# A nanobody against a Uma2 family endonuclease

A tryptophan on one strand of the target, a Uma2 family endonuclease from Streptomycetaceae, marks a site where hydrophobic side chains lie among acidic ones. The binder is a nanobody. Every structure and binding outcome here is computed, not measured.

Target: MSLAQVEVPQRTGISQPWTVEQVLRMPDDAEQRTELVGGSLLMSPSPGLPHQMASRRLANRLESAAAAAGFPIVVYEAVNVVFADSLLIPDIVLVDDLAASDEDGRAVPAEAVLLAVEIASPSNRANDVTVKPAIYAAAGIPWYWRLDMRPAPKLVISELEAGRYVERSVAPAGKDTSWEEPFPMTLNPLELLRLR

Starting nanobody: QVQLQESGGGLVQAGGSLRLSCAASGSTIRYYNMGWYRQAPGKEREQVAGIFRDGSTNYADSVKGRFTISRDNDTVYLQMNSLKPEDTAVYYCAAWRPGLRPTEENAYYWGQGTQVTVSS

The two are predicted to dock like this:
Amino acid sequence: MSLAQVEVPQRTGISQPWTVEQVLRMPDDAEQRTELVGGSLLMSPSPGLPHQMASRRLANRLESAAAAAGFPIVVYEAVNVVFADSLLIPDIVLVDDLAASDEDGRAVPAEAVLLAVEIASPSNRANDVTVKPAIYAAAGIPWYWRLDMRPAPKLVISELEAGRYVERSVAPAGKDTSWEEPFPMTLNPLELLRLR
Amino acid sequence: QVQLQESGGGLVQAGGSLRLSCAASGSTIRYYNMGWYRQAPGKEREQVAGIFRDGSTNYADSVKGRFTISRDNDTVYLQMNSLKPEDTAVYYCAAWRPGLRPTEENAYYWGQGTQVTVSS
């Protein structure tokens, strides 16, 4: 697991937790993402090329399927999502389009998120399968998807039920898999990584 | 297009019970926060109960312990026990799109209402 260990300048007290507002005011860093997990900073490197390609293609598929179903959402990649004591950057989120109409917004509230997607890498798998889903579930996000990239792309589709995510479907590489919720969609995950 | 339809209203003696239902149509309704409002003659509409997509609930002080809100995917229920004459009102089902604060002004969809009359 690769964790970013960059100390933030001007931090004055280790005994006081970081706040969402403090993290949102931090300068942008093109080489790293900064997330806030329960008052503690988590820094990670920017994603690599296969991750970026899969993210764009999956986001495009989600947008097309939602539009076809008349589902009133906006799809964001790598946007700040605000939780009670955390600020996370899911790889993809589907957000209610009324909540997305704040043209001055720099983050979306977790209450407006209908689906959070994590594209797992070998170096960050524990965060993608344990820490982030627990925060998403506590915030009431109805759907959580995980795209595992290795050894081949596999999409795991989970729905929130009684405070935890229950796996509803798995789309393995090499097969067209269809599901109806949150809206009808068909996917063969190999298509997310196809170069030709 | 979401449409909400209430049922289960009627006349009941004080101390009695009624169960209101709000049937919802539309593929996205299960993701909305839902609630019940009521309006007695000559009074402003007031919140009775709300249920959020995460299953959490809230209640007006005047109905706590007597009313219970619940839902399945397409239907919201209001179980009303120990009814009082003061509960006489038209009861409305309401829905809020995700991310909207569940205030009367932000309710995106409303039902037509169902009359509840509690006699002495």

Numbering is sequential along each chain, without an antibody scheme, and mutations always refer to the binder. The starting design, which is the first lead, meets the target through all three of its binding loops, CDR1, CDR2 and CDR3.

## CDR1 and the rim of the interface

Is the T28I, Y31T design a predicted improvement in binding?

Result: No, a regression, and it has no reliable pose. In CDR1 of the current lead, Thr28 rests on target Phe71, while Tyr31 lies against target Phe71, Leu114, Pro142 and Trp143, hydrogen bonding to the last. Threonine is probably too short to span that patch, though either mutation could be responsible.

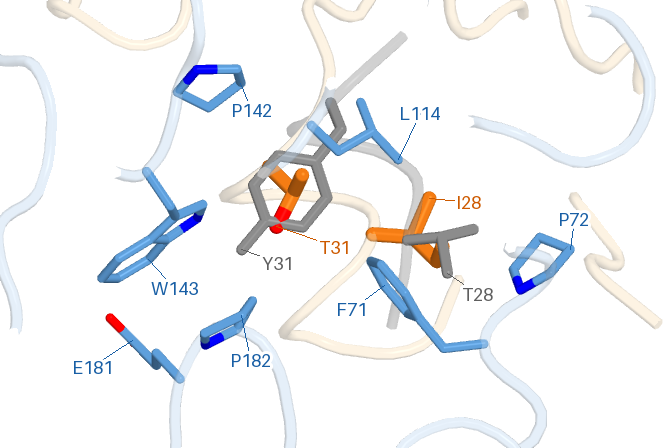
Y31T and T28I near target Phe71 and Trp143, with old side chains gray, new ones orange and target residues blue. Each close-up shows one of several predicted models, with close polar atoms joined by dashes; some don't hold up in repeat predictions, and the text doesn't count them.

What would you expect D54S with L100V to do to predicted binding strength?

Result: Probably strengthen it, and this design becomes the current lead. In CDR2, Asp54 grazes target Gly140, whereas serine makes no lasting contact. In CDR3, leucine and valine at 100 both just brush target Leu98. Such marginal contacts do not explain the gain.

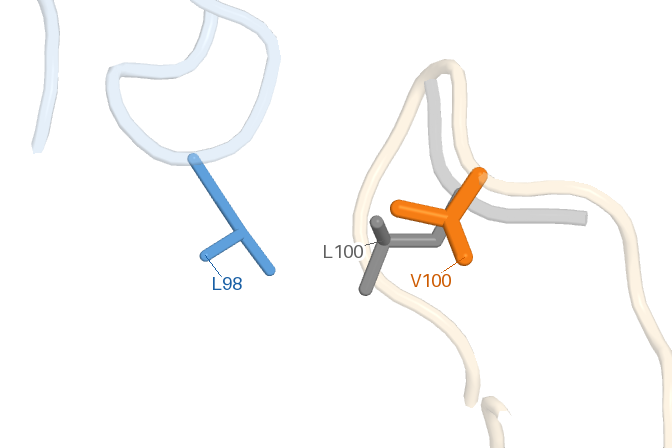
L100V beside target Leu98.

## CDR3 and its surroundings

Is the S54D, P98L design predicted to bind more weakly than the current lead, or more strongly?

Result: More strongly, the prediction suggests, so both mutations are carried forward. The restored Asp54 has no steady target contact. Binder Leu98 keeps proline's packing against target Asp96, Ala112 and Leu114 and adds a backbone hydrogen bond to Asp96. Unlike proline, leucine has a backbone NH to donate, which may account for the gain, even as binder Arg53 loses its bond to the target's Val113 backbone.

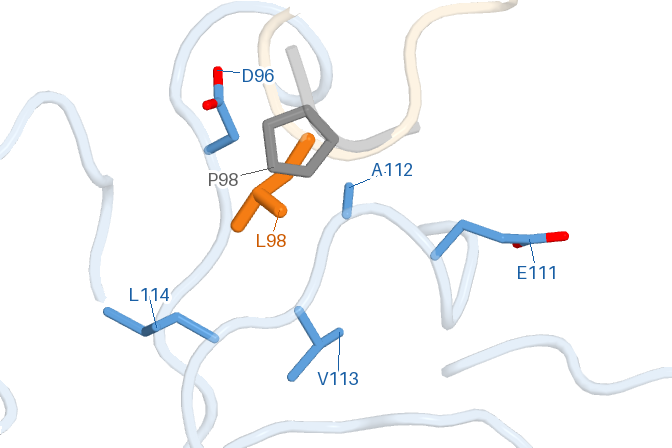
P98L beside target Asp96, Ala112 and Leu114.

Is the binder predicted to bind better with L98F?

Result: No, much worse. Phenylalanine packs against the same target residues, but the bond to Asp96 disappears, as does the backbone hydrogen bond between binder Gly99 and target Glu111. The bulky, rigid ring probably nudges CDR3 out of position.

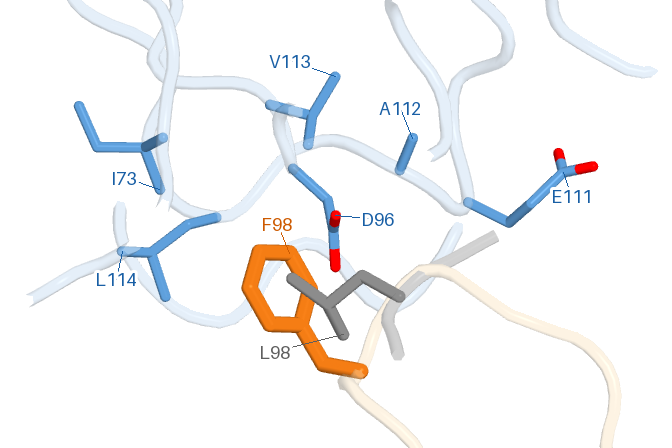
L98F near target Asp96, Glu111 and Leu114.

Is the Y31F, R97Y design a stronger binder in the prediction?

Result: No, it is modelled as far weaker, with no dependable pose. In the current lead, binder Arg97 forms salt bridges with target Asp96 and Asp97 and leans on target Pro72 and Leu98. Tyrosine cannot supply that positive charge, and Phe31 lacks tyrosine's hydrogen-bonding hydroxyl. Either loss could matter.

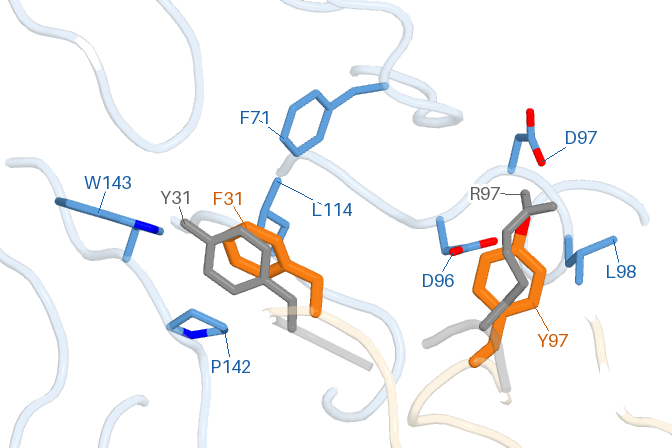
Y31F and R97Y laid onto the earlier design's pose, near target Trp143, Asp96 and Asp97.

How does P102M change predicted affinity?

Result: It probably raises it, giving a new lead. Neither residue at this CDR3 position touches the target steadily, and binder Arg53 loses its bond to the target's Glu111 backbone. The contacts leave the improvement unexplained.

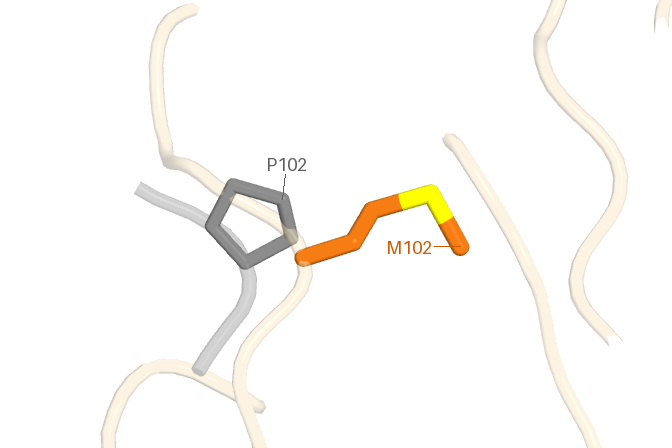
P102M, with no target residue close enough to draw.

Does the S27M, L98M design represent a predicted improvement?

Result: Yes, an improvement, and it becomes the current lead. Met98 preserves leucine's packing and its backbone bond to target Asp96. In CDR1, Met27 gives up serine's contact with target Phe71, and Thr28 loses its own. Meanwhile, binder Arg53 in CDR2 gains hydrogen bonds to the backbone of target Ala110 and Glu111 and packs against Glu111. Flexible methionine may let the loops settle better, but neither mutation can be credited alone.

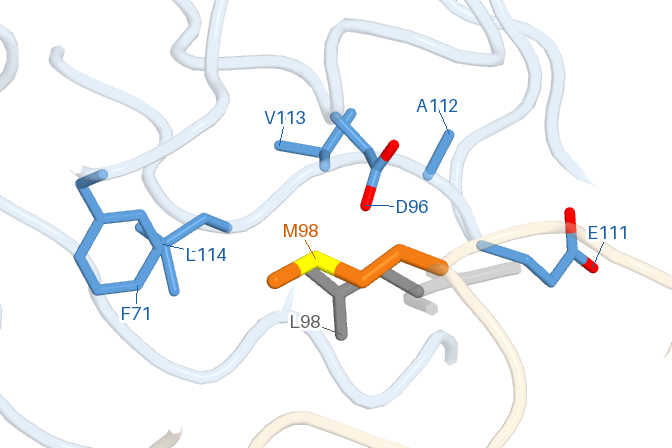
L98M among target Asp96, Glu111, Ala112 and Leu114.

What should M98P with V100L do to computed binding strength?

Result: It is predicted to weaken it greatly. Binder Pro98 still touches target Asp96 and Ala112 but loses the backbone hydrogen bond and the packing on Leu114. Leu100, like valine, only skims target Leu98. Both mutations restore starting residues, and the lost contacts point toward proline as the costlier one.

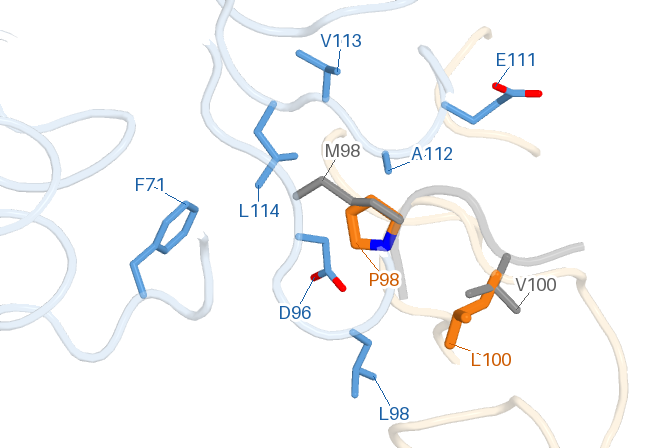
M98P and V100L near target Asp96, Leu98 and Leu114.

## The hydrophobic patch and nearby charges

Would the Y31T, Y108R design be expected to bind more weakly or more strongly?

Result: Far more weakly, the model predicts, and no convincing pose emerges. In the current lead, Tyr31 also reaches target Pro182, and Tyr108 in CDR3 lies on target Leu98. A short side chain and a charged one are plausibly poor substitutes for rings on these nonpolar surfaces.

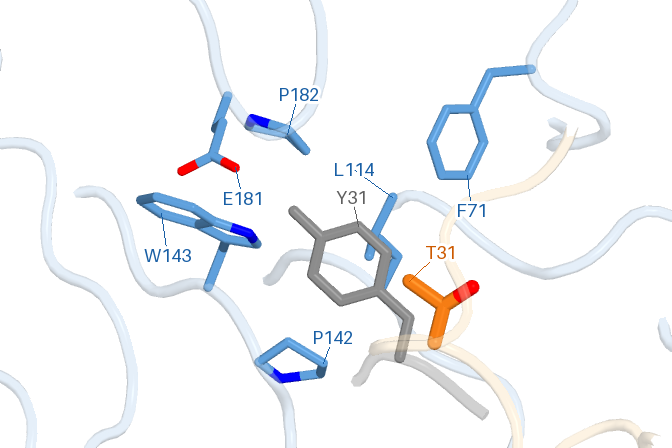
Y31T laid onto the earlier design's pose, near target Phe71, Trp143 and Pro182.

Is binding expected to be better with Y31L and M98H?

Result: No, much worse, and the binder's placement is uncertain. Leucine is hydrophobic but lacks the flat ring and hydroxyl that Tyr31 presents near target Trp143. Histidine puts a polar ring where methionine meets target Ala112 and Leu114, and may crowd that spot as phenylalanine seems to.

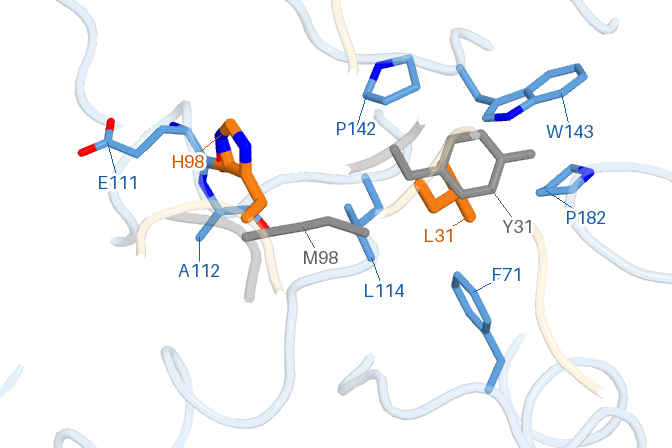
Y31L and M98H near target Ala112, Leu114 and Trp143.

Is the M98P, T103S design modelled as a stronger binder?

Result: No, it is predicted to be far weaker and has no trustworthy pose. Thr103 in CDR3 has no steady target contact to lose, so suspicion again falls on proline, which cannot donate a backbone hydrogen bond to target Asp96. An indirect effect of serine remains possible.

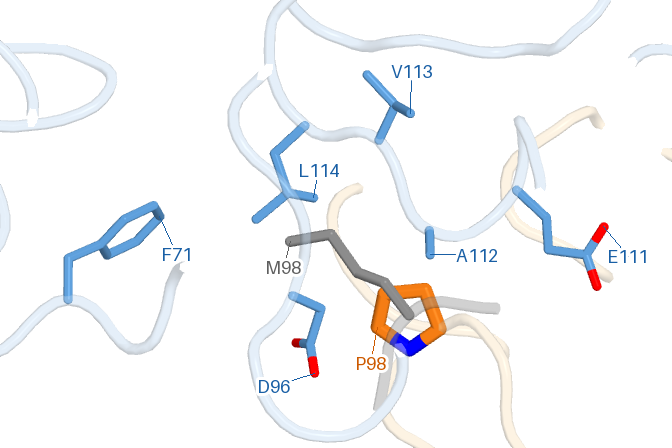
M98P near target Asp96, Ala112 and Leu114.

How do R30Y and Y31G together change predicted affinity?

Result: They lower it sharply, leaving the pose unresolved. In the current lead, Arg30 of CDR1 forms salt bridges with target Glu159 and Glu181. Tyrosine removes that charge pairing, while glycine removes the neighboring ring altogether, so CDR1 presumably loses both its electrostatic and its hydrophobic hold.

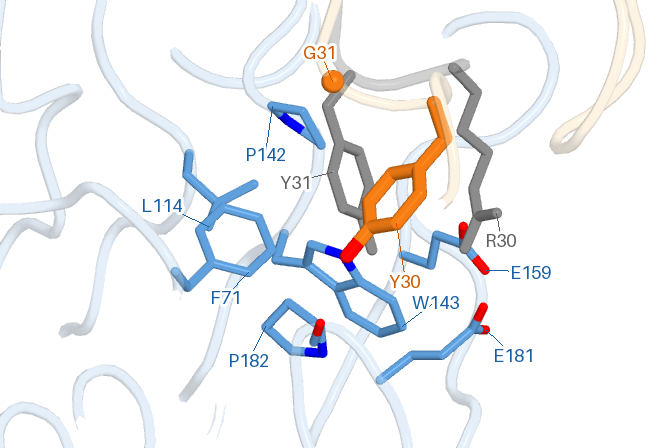
Y31G and R30Y laid onto the earlier design's pose, near target Trp143, Glu159 and Glu181.

Does R30I with G99Y improve predicted binding?

Result: No, it is a large regression, and the binder adopts a different pose. Ile30 merely brushes target Leu98, with the salt bridges gone. Tyr99 packs against target Phe71, Pro72 and Leu114, replacing glycine's backbone bond to Glu111. The new packing apparently cannot make up for the polar contacts lost.

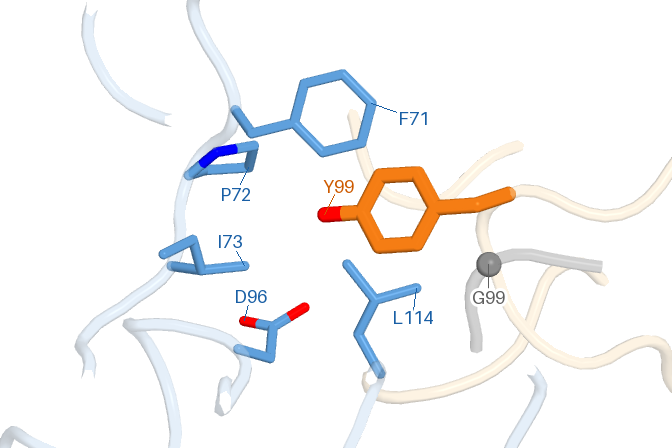
G99Y near target Phe71, Pro72 and Leu114, with the old binder laid onto the new pose.

## The target's exposed backbone and its neighbors

What would you expect Y31I with R53H to do to modelled binding strength?

Result: Probably weaken it severely, with no credible pose. In the current lead, binder Arg53 hydrogen bonds to the backbone of target Ala110, Glu111, Val113 and Gly140 and packs against Glu111 and Pro142. Arginine's long reach and multiple donors suit backbone carbonyls, and histidine likely falls short. Isoleucine also removes the ring at 31, so the cause is not isolated.

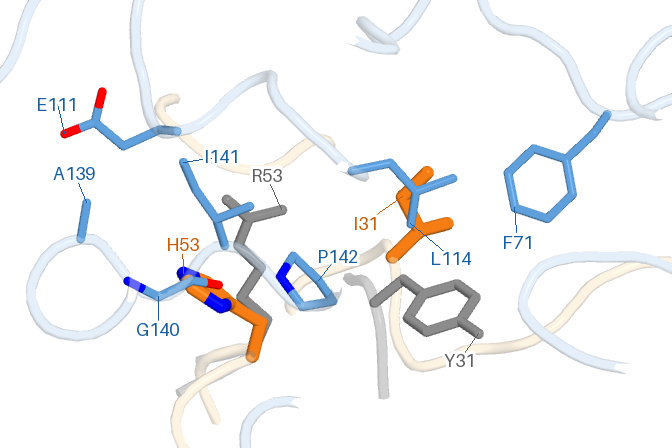
R53H and Y31I laid onto the earlier design's pose, near target Glu111, Gly140 and Pro142.

Is the Y31F, Y32R design predicted to bind more weakly or more strongly?

Result: Much more weakly, by prediction, and without a settled pose. Binder Tyr32 only grazes target Phe71 and Asp96, so arginine might seem a natural partner for the acid. Any such benefit fails to show. The missing hydroxyl at 31 may matter, or Tyr32 may help shape CDR1.

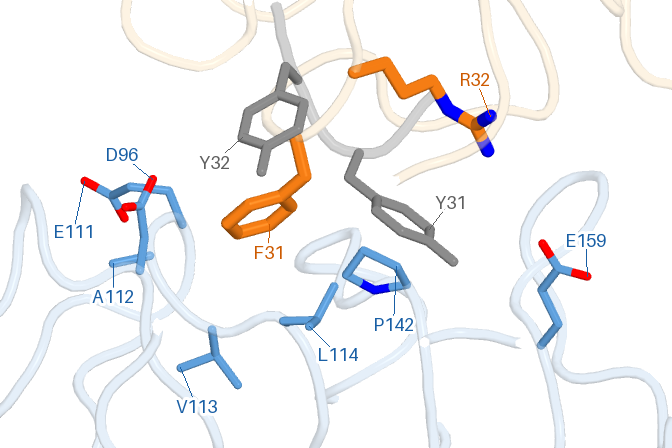
Y31F and Y32R near target Asp96, Leu114 and Pro142.

Is the binder modelled to bind better with R53I and V100I?

Result: No, far worse, with no reliable placement. V100I is a conservative change at a position that hardly meets target Leu98. R53I is the likelier cause, since a hydrocarbon side chain cannot hydrogen bond to the target's backbone.

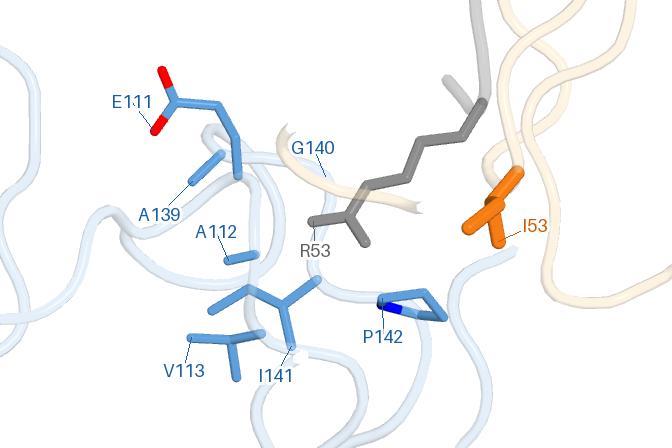
R53I near target Glu111, Val113 and Gly140.

Is the Y31V, G99N design expected to be a stronger binder?

Result: No, it is predicted to be much weaker, and its pose is uncertain. Valine offers far less surface than tyrosine to the patch around target Trp143. Asparagine adds a side chain where glycine may need room to bring its backbone up to target Glu111.

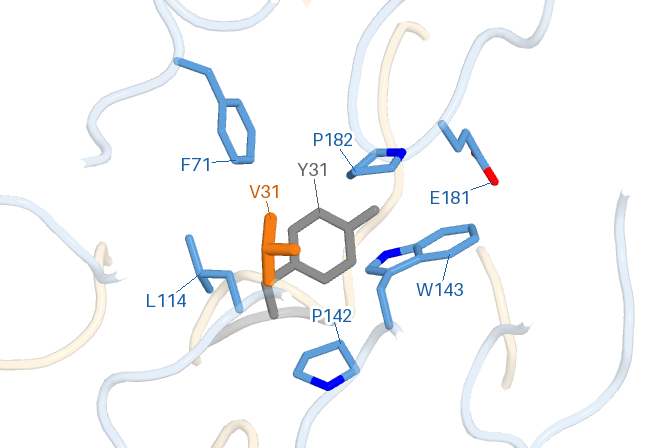
Y31V near target Phe71, Leu114 and Trp143.

## What the target wants

The best design is the lead reached with S27M and L98M. Relative to the start it carries S27M, P98M, L100V and P102M, and it is predicted to bind far better, through a confidently modelled interface.

Final nanobody: QVQLQESGGGLVQAGGSLRLSCAASGMTIRYYNMGWYRQAPGKEREQVAGIFRDGSTNYADSVKGRFTISRDNDTVYLQMNSLKPEDTAVYYCAAWRMGVRMTEENAYYWGQGTQVTVSS

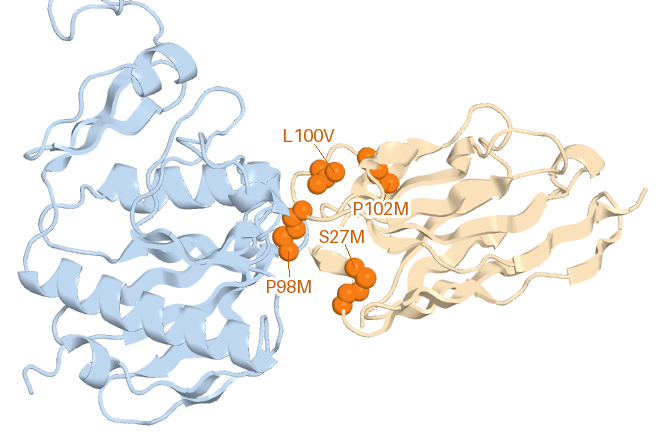
The final complex, with the target pale blue, the binder pale orange and the side chains that differ from the start as orange spheres.

The predictions favor tyrosine at binder position 31, covering the hydrophobic patch and hydrogen bonding to target Trp143. They favor arginine at 30 for target Glu159 and Glu181, at 97 for target Asp96 and Asp97, and at 53 for the backbone around target Glu111 and Gly140. Binder Gly99 pairs with the Glu111 backbone, and Tyr108 covers target Leu98. Every design that replaces one of these fares worse, but each carries another mutation too, so their individual importance is inferred.

At binder position 98, the predictions favor a flexible, nonaromatic hydrophobic residue, methionine or leucine, that packs on target Ala112 and Leu114 while its backbone bonds to Asp96. They argue against rings or proline there, against adding bulk at 99, and against trading away the arginines or Tyr31.